# Tuning a nanobody against a putative acetyltransferase

The target is a putative acetyltransferase from Gammaproteobacteria, possibly a single domain of it. The binder, a 113-residue nanobody, sits against a largely hydrophobic stretch of strands and adjoining loops.

Target sequence: MYLLTNDEMAFGFIVGVGNTANRNKHCMSLVIGLLQAVTGQGFGKELVNKLEGWAISHGYSRLELTVMQHNERAKRLYESCGFEVEGLKRHSLVVDGEYVNELYMSKLLTA

Starting nanobody: DVQLVESGGGLVQPGGSLRLSCAASESIAGSNFMAWYRQGPGEQRELVAVIFSNGHELYADSVKGRFTISRDNAKNMVYLLMSNLRPEDTAVYYCNREDLYPWGQGTQVTVSS

Folding the sequences together gives this model.
């Protein structure tokens, strides 16, 4: 597990989780925890861009994440960073007693 | 529906220690991380510490070296061991995962002489 965080952790964090197998060591999964109070101020985009730069310099060529289907703010953030939706992860969560879908999103990196 | 109950807060003198507990009503073993947050008087809620499913830990700079986060997946518990407490640590403390679960009532920590 490879971890990258920012100096402004009080507002949230971004972490890249790498892989060790030859077949998927080029992929990094993102774990992102942003507090709602800081959304819409460009902070999230700065975190994603910083992690992307690190990933490129360390030989990664694909970033991937999941996001709740109805989280439009997060989806727009990732799209603004060049992520694309790749699929629907059906009923992957239970929130307040109801099934919730997630979107698979990814970005292919160019060195 | 995961319910989170924070406990272990209280009044403590500067330099003292407290251990906070967070009890989850359902398994949290599937969560890729759990975190402690805090909200001081008139302040926005802020991230304090994160523990990942692989055991790695992250800390806000203001608490590094003083706080330790841990989890017990078998008991559905998350803990925050707080040492060398300062007046600026006074806040209501909450556990969660990025607003994934409903917020609990939190546990008040007051550091005052």
């Amino acid at each position: 597990m490879y971890l990258l965080t920012n100096d402004e952790m009080a507002f949230g964090f971004i972490v890249g989780v790498g892989n060790t197998a030859n077949r998927n060591k080029h992929c990094m999964s993102l774990v992102i925890g942003l507090l709602q109070a800081v959304t819409g101020q460009g902070f999230g985009k700065e975190l994603v861009n910083k992690l992307e730069g690190w990933a490129i310099s360390h030989g990664y060529s694909r970033l991937e994440l999941t996001v709740m289907q109805h989280n439009e703010r997060a989806k727009r953030l990732y799209e603004s960073c060049g992520f694309e939706v790749e699929g629907l992860k059906r009923h992957s969560l239970v929130v307040d007693g109801e099934y919730v879908n997630e979107l698979y999103m990814s970005k292919l990196l160019t060195a | 529906d995961v319910q989170l109950v924070e406990s272990g807060g209280g009044l403590v003198q500067p330099g003292g220690s407290l251990r906070l507990s967070c009890a989850a009503s359902e398994s949290i073993a599937g969560s890729n991380f759990m975190a402690w947050y805090r909200q001081g008087p008139g302040e926005q809620r802020e991230l304090v510490a994160v523990i990942f499913s692989n055991g790695h830990e992250l800390y806000a700079d203001s608490v590094k070296g003083r706080f330790t986060i841990s989890r017990d997946n078998a008991k559905n518990m998350v803990y925050l061991l707080m040492s060398n407490l300062r007046p600026e640590d006074t806040a209501v403390y909450y556990c969660n995962r990025e607003d994934l679960y409903p917020w609990g009532q939190g546990t008040q920590v007051t550091v005052s002489s």

Nothing here is measured in a lab: all structures and outcomes are computed. Numbering runs sequentially along each chain and follows no antibody scheme.

Initially, binder Phe33, Leu47, Val50, Phe52 and Leu58 gather around target Phe13, while the framework also meets target Met9, Ala10 and Leu35. Each round mutates the incumbent, the best nanobody so far, and is judged against it.

## 1. p.Phe52Tyr and p.His56Ser

In CDR2, Phe52 rests on target Met1, Phe13 and Val15, while His56 has no lasting contact. Swapping in this pair is predicted to leave a weaker binder, with no reliable placement on the target. A tyrosine hydroxyl may suit this greasy patch poorly, but either mutation could be responsible.

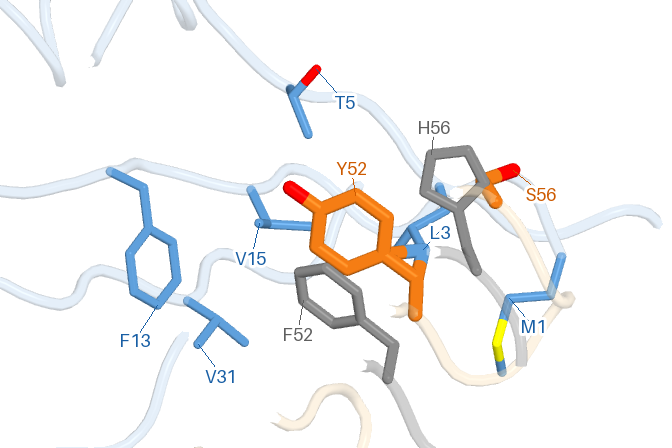
Mutations p.Phe52Tyr and p.His56Ser near target Met1, Phe13 and Val15, with old side chains gray, new ones orange and target residues blue. These views use one predicted model apiece and draw its polar contacts as dashes; the discussion ignores those that don't recur across predictions.

## 2. p.Glu98Leu

Glu98 in CDR3 lies against target Gly33. As a result of the mutation, predicted affinity decreases, and the docking becomes uncertain. Leucine removes a charge and branches nearer the backbone, but the glycine contact does not explain the loss.

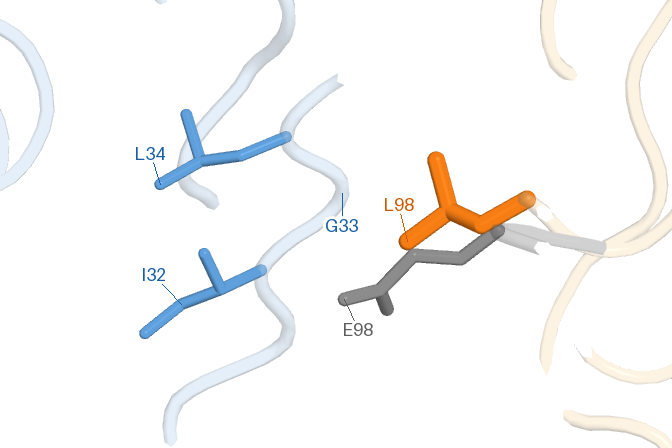
Mutation p.Glu98Leu, overlaid on the earlier pose, beside target Ile32, Gly33 and Leu34.

## 3. p.Phe52Arg and p.Glu98Leu

Leucine again replaces the glutamate beside target Gly33, and arginine replaces the ring on target Met1, Phe13 and Val15. For binding, the pair is predicted to be inferior to the incumbent. No clear binding mode emerges. Burying a charge could be costly, although p.Glu98Leu already loses alone.

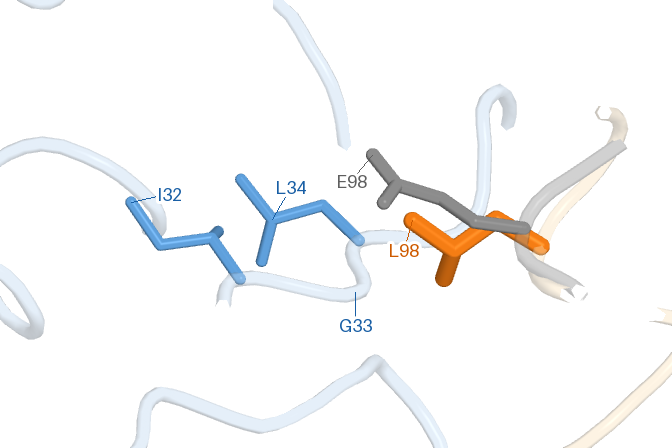
Mutation p.Glu98Leu from this pair, superimposed on the earlier pose near target Gly33.

## 4. p.Leu58Trp and p.Glu98Met

Leu58 in CDR2 touches target Thr5, Met9 and Phe13, and Glu98 touches target Gly33. These mutations render the modelled nanobody less sticky and its position doubtful. Tryptophan might crowd the site, but its effect cannot be separated from methionine's.

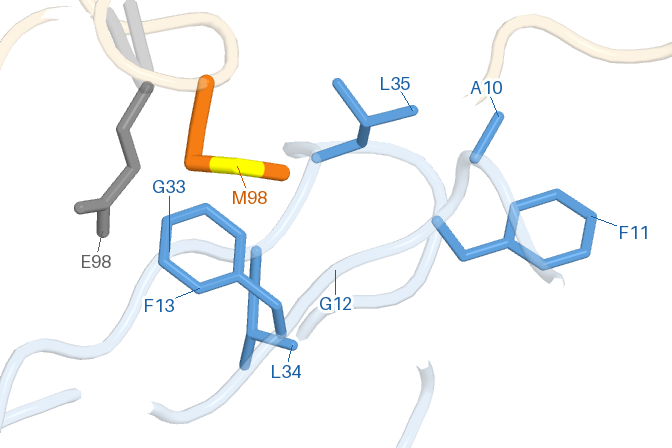
Mutation p.Glu98Met with target Phe13, Gly33 and Leu35.

## 5. p.Phe33Ile and p.Phe52Val

Phe33 in CDR1 covers target Phe13 and Val31, sharing the former with binder Phe52. Swapping in two smaller side chains is expected to weaken binding. The complex is too uncertain to read, though removing both rings plausibly leaves the hydrophobic patch underfilled.

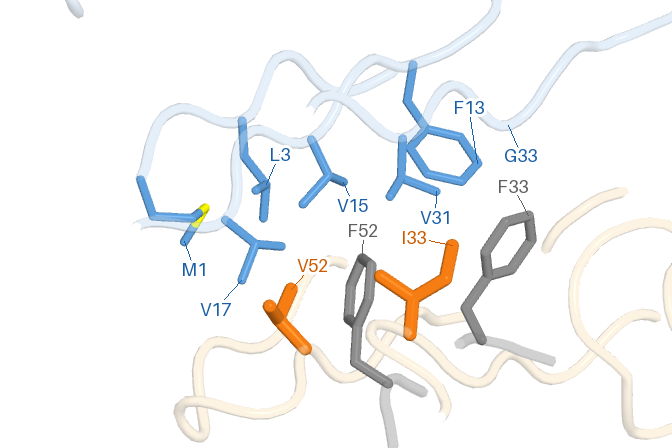
Mutations p.Phe33Ile and p.Phe52Val around target Phe13, Val15 and Val31.

## 6. p.Asn54Tyr and p.Pro102Tyr

Asn54 in CDR2 touches target Met1, while Pro102 in CDR3 has no regular partner. With two new tyrosines, computed affinity falls, and no contacts can be trusted. Losing proline's rigidity might alter CDR3, so this says little about aromatics at position 54.

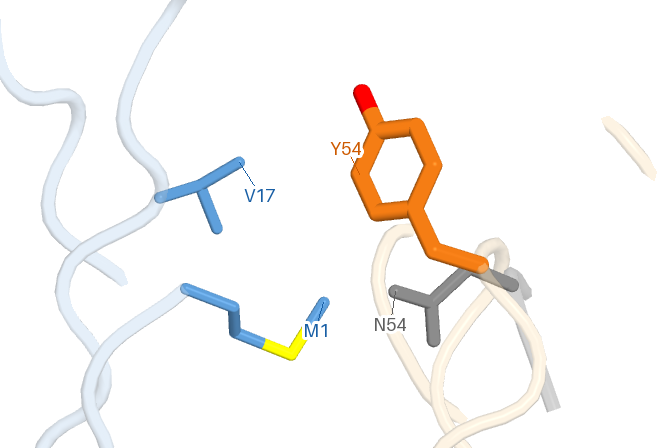
Mutation p.Asn54Tyr near target Met1 and Val17.

## 7. p.His56Ile and p.Glu98His

His56 makes no consistent contact, and Glu98 meets target Gly33. In predicted binding, the variant trails the incumbent and lacks a dependable orientation. That fits a preference for glutamate at 98, though isoleucine may contribute.

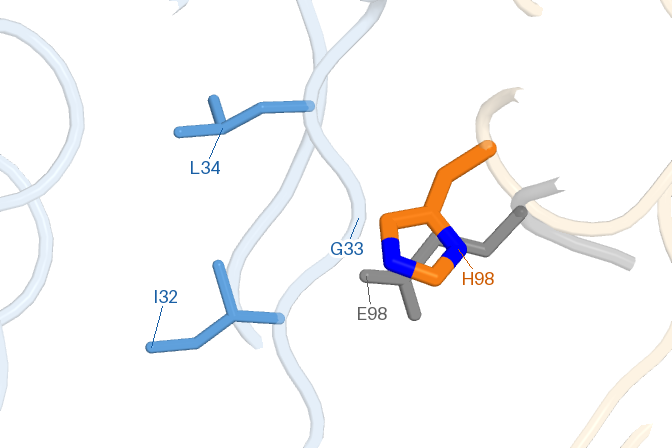
Mutation p.Glu98His beside target Ile32, Gly33 and Leu34.

## 8. p.Phe52Tyr and p.Leu58Arg

Both original CDR2 residues lean on target Phe13. Replacing them makes the nanobody less sticky in the prediction, with its placement unresolved. Adding a hydroxyl and a charge around a nonpolar ring is a likely difficulty.

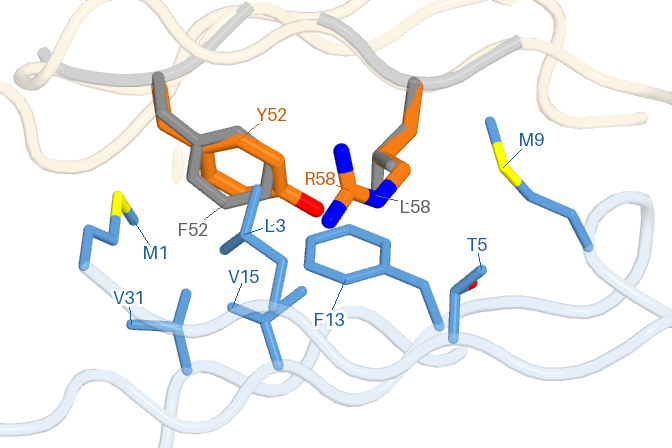
Mutations p.Phe52Tyr and p.Leu58Arg, laid onto the earlier pose, near target Met9, Phe13 and Val15.

## 9. p.Leu58Glu

Only the leucine on target Thr5, Met9 and Phe13 changes here. Swapping in glutamate is predicted to give a weaker binder, without a convincing docked arrangement. A carboxylate probably pays too much for shedding water in this setting. The starting design remains the incumbent.

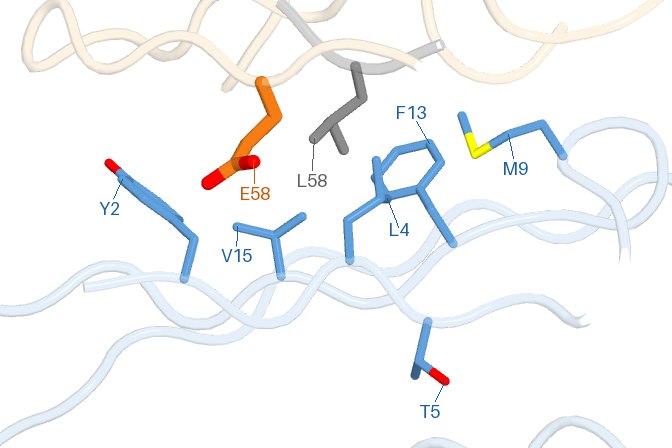
Mutation p.Leu58Glu with target Thr5, Met9 and Phe13.

## 10. p.Asn54Trp

Asn54 reaches only target Met1. As a result of this mutation, predicted affinity increases, and the variant becomes the incumbent.

Trp54 keeps that contact and adds target Val17 and Val31, suggesting that the broad indole covers hydrophobic surface beyond asparagine's reach. The gain comes even though binder Phe52 lets go of target Met1 and binder Glu98 leaves target Gly33.

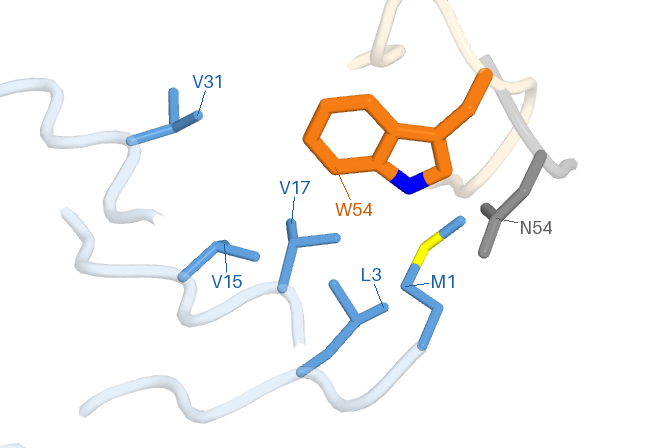
Mutation p.Asn54Trp near target Met1, Val17 and Val31.

## 11. p.Leu58Met

Leu58 still sits on target Thr5, Met9 and Phe13. For binding, methionine is computed to be about on par with the incumbent, so leucine stays. Methionine touches the same residues, presumably because it is similarly sized and also nonpolar.

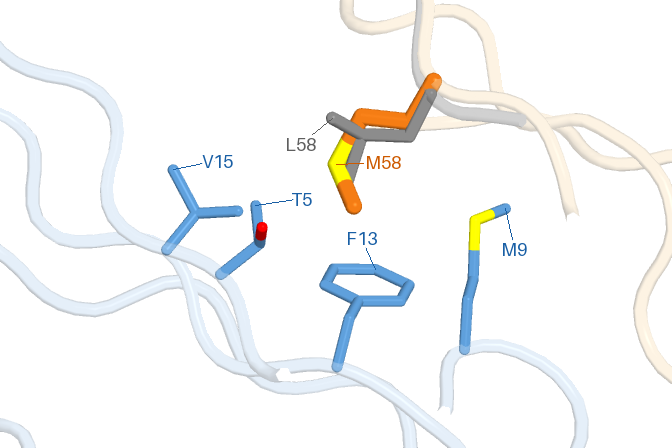
Mutation p.Leu58Met against target Thr5, Met9 and Phe13.

## 12. p.Asn32Ser

In the incumbent, Asn32 of CDR1 contacts target Val31. Serine renders the modelled nanobody about as sticky as before and is not kept. It only grazes that valine, while binder Trp103 picks up target Leu35, so the changes may offset each other.

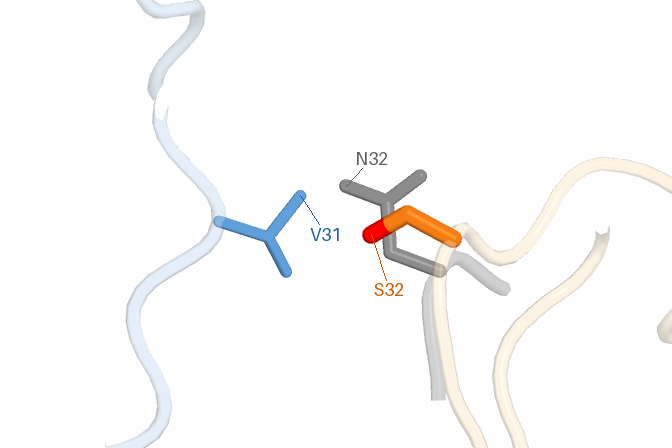
Mutation p.Asn32Ser beside target Val31.

## 13. p.Ala29Ser and p.Asn32Lys

Within CDR1, Ala29 has no stable contact and Asn32 rests on target Val31. Swapping in this pair is predicted to make a stronger binder, and both are carried forward.

Lys32 retains the valine contact and hydrogen-bonds to target Thr66, while Ser29 remains unengaged. Lysine's long hydrocarbon stem and polar tip offer a plausible explanation, although neither mutation is tested alone.

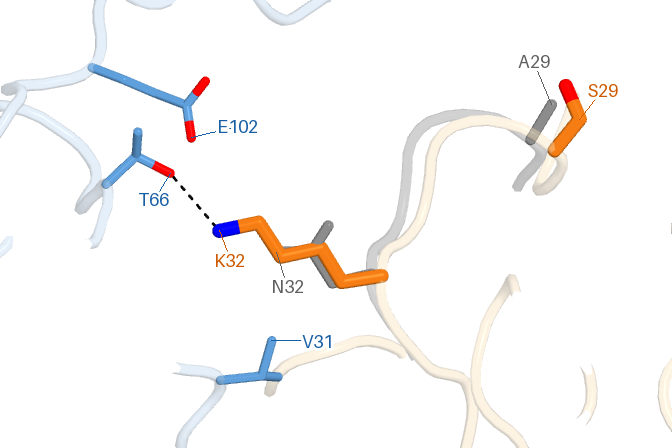
Mutations p.Ala29Ser and p.Asn32Lys with target Val31, Thr66 and Glu102.

## 14. p.Trp54Leu and p.Leu100Asp

Trp54 now spans target Val15, Val17 and Val31, and Leu100 in CDR3 meets target Met68. With these replacements, expected affinity decreases, so the incumbent stands. Leu54 reaches only target Met1, and Asp100 has no persistent partner. Lost hydrophobic packing at either site could account for it.

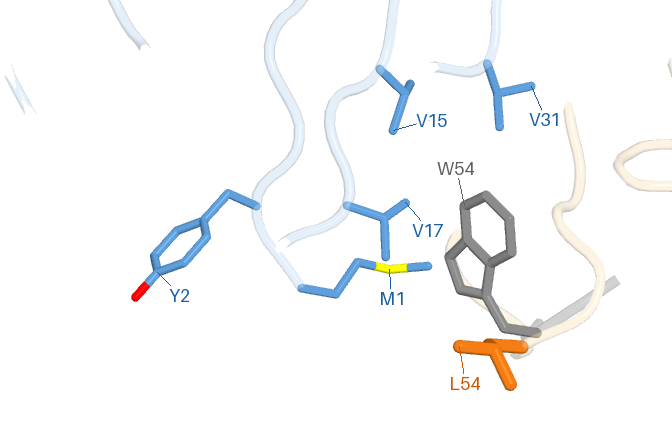
Mutation p.Trp54Leu near target Met1, Val15, Val17 and Val31.

## 15. p.Phe33Tyr and p.Phe52Leu

Phe33 currently touches target Phe13, Val31 and Gly33, and Phe52 touches target Phe13, Val15 and Val31. In predicted binding, the variant is superior to the incumbent and replaces it.

Both new residues lose target Val31, as does binder Lys32, while keeping their other partners. These contacts do not explain the gain. Unlike round 5, this pair preserves a ring at 33 and uses leucine, longer than valine, at 52, which may fit more snugly.

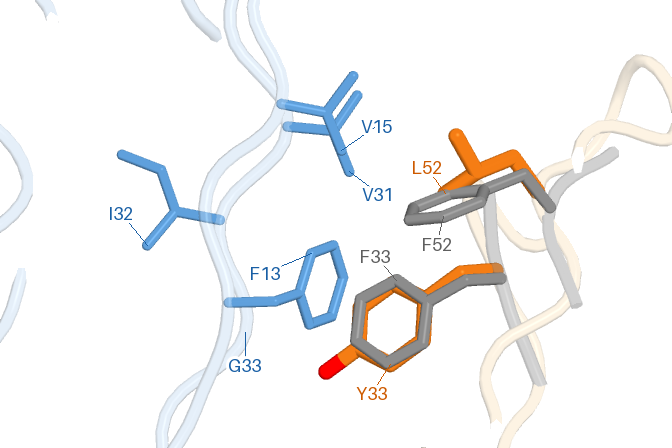
Mutations p.Phe33Tyr and p.Phe52Leu around target Phe13, Val15, Val31 and Gly33.

## 16. p.Gly55Arg and p.Asp99Gly

Gly55 in CDR2 has no sustained contact, while Asp99 in CDR3 lies against target Met68. The pair renders the modelled nanobody less sticky and is dropped. Neither new residue holds onto the target. The lost contact may matter, as may changes in loop flexibility from removing one glycine and adding another.

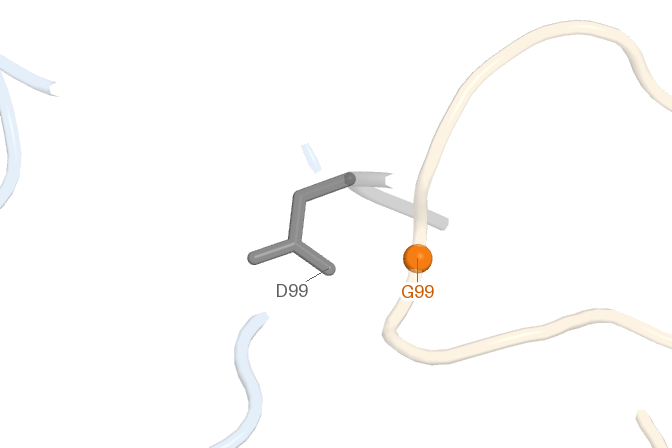
Mutation p.Asp99Gly, with the old binder laid onto the new pose and no target residue near enough to draw.

## 17. p.Ser31Gly and p.Tyr59Leu

Ser31 in CDR1 has no regular partner, and Tyr59 in CDR2 just brushes target Met9. Swapping in both is predicted to strengthen binding, and they are kept.

Gly31 skims target Leu93, and Leu59 still only brushes the methionine. Elsewhere, binder Glu26 now rests on target Val95 and hydrogen-bonds to the backbone of target Asp96 and Gly97. Glycine may let CDR1 settle against this loop, though its contribution is not isolated.

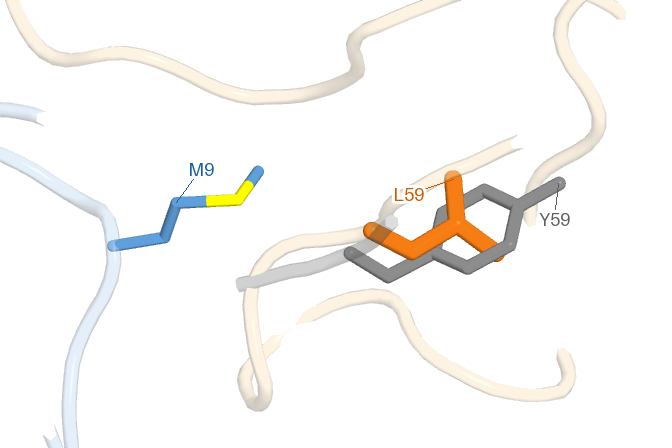
Mutation p.Tyr59Leu beside target Met9.

## The resulting design and what the target wants

The best design overall comes from round 17: DVQLVESGGGLVQPGGSLRLSCAASESISGGKYMAWYRQGPGEQRELVAVILSWGHELLADSVKGRFTISRDNAKNMVYLLMSNLRPEDTAVYYCNREDLYPWGQGTQVTVSS

It carries p.Ala29Ser, p.Ser31Gly, p.Asn32Lys, p.Phe33Tyr, p.Phe52Leu, p.Asn54Trp and p.Tyr59Leu. Its predicted binding is far better than the starting design's, and its interface is modelled with confidence.

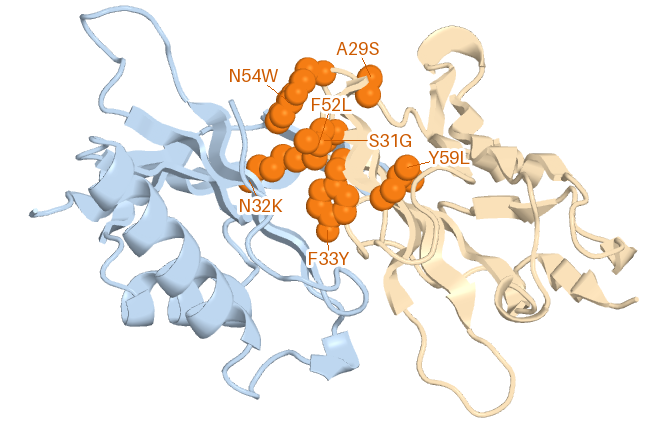
The final complex, with the target pale blue, the binder pale orange and side chains that differ from the start as orange spheres.

The predictions favor hydrophobic cover over target Phe13, Val15, Val17 and Val31. On the binder, that means tryptophan at 54, the only gain traced to a single mutation, an aromatic at 33 paired with leucine at 52, and leucine or methionine at 58. Framework Tyr37, Glu46, Leu47 and Val50 keep their places at the interface, though no alternatives are tested.

Around that core, the favored design has hydrogen bonds from binder Lys32 to target Thr66 and from binder Glu26 to the target's Asp96 and Gly97 backbone. Binder Leu100 adds nonpolar contact with target Met68 and Val95.

The predictions argue against a charge at binder position 58 and, at least in the starting design, against replacing Glu98. More tentatively, since the evidence comes from paired mutations, they disfavor polar groups at 52, shrinking 33 and 52 together, and giving up the packing at 54, 99 or 100.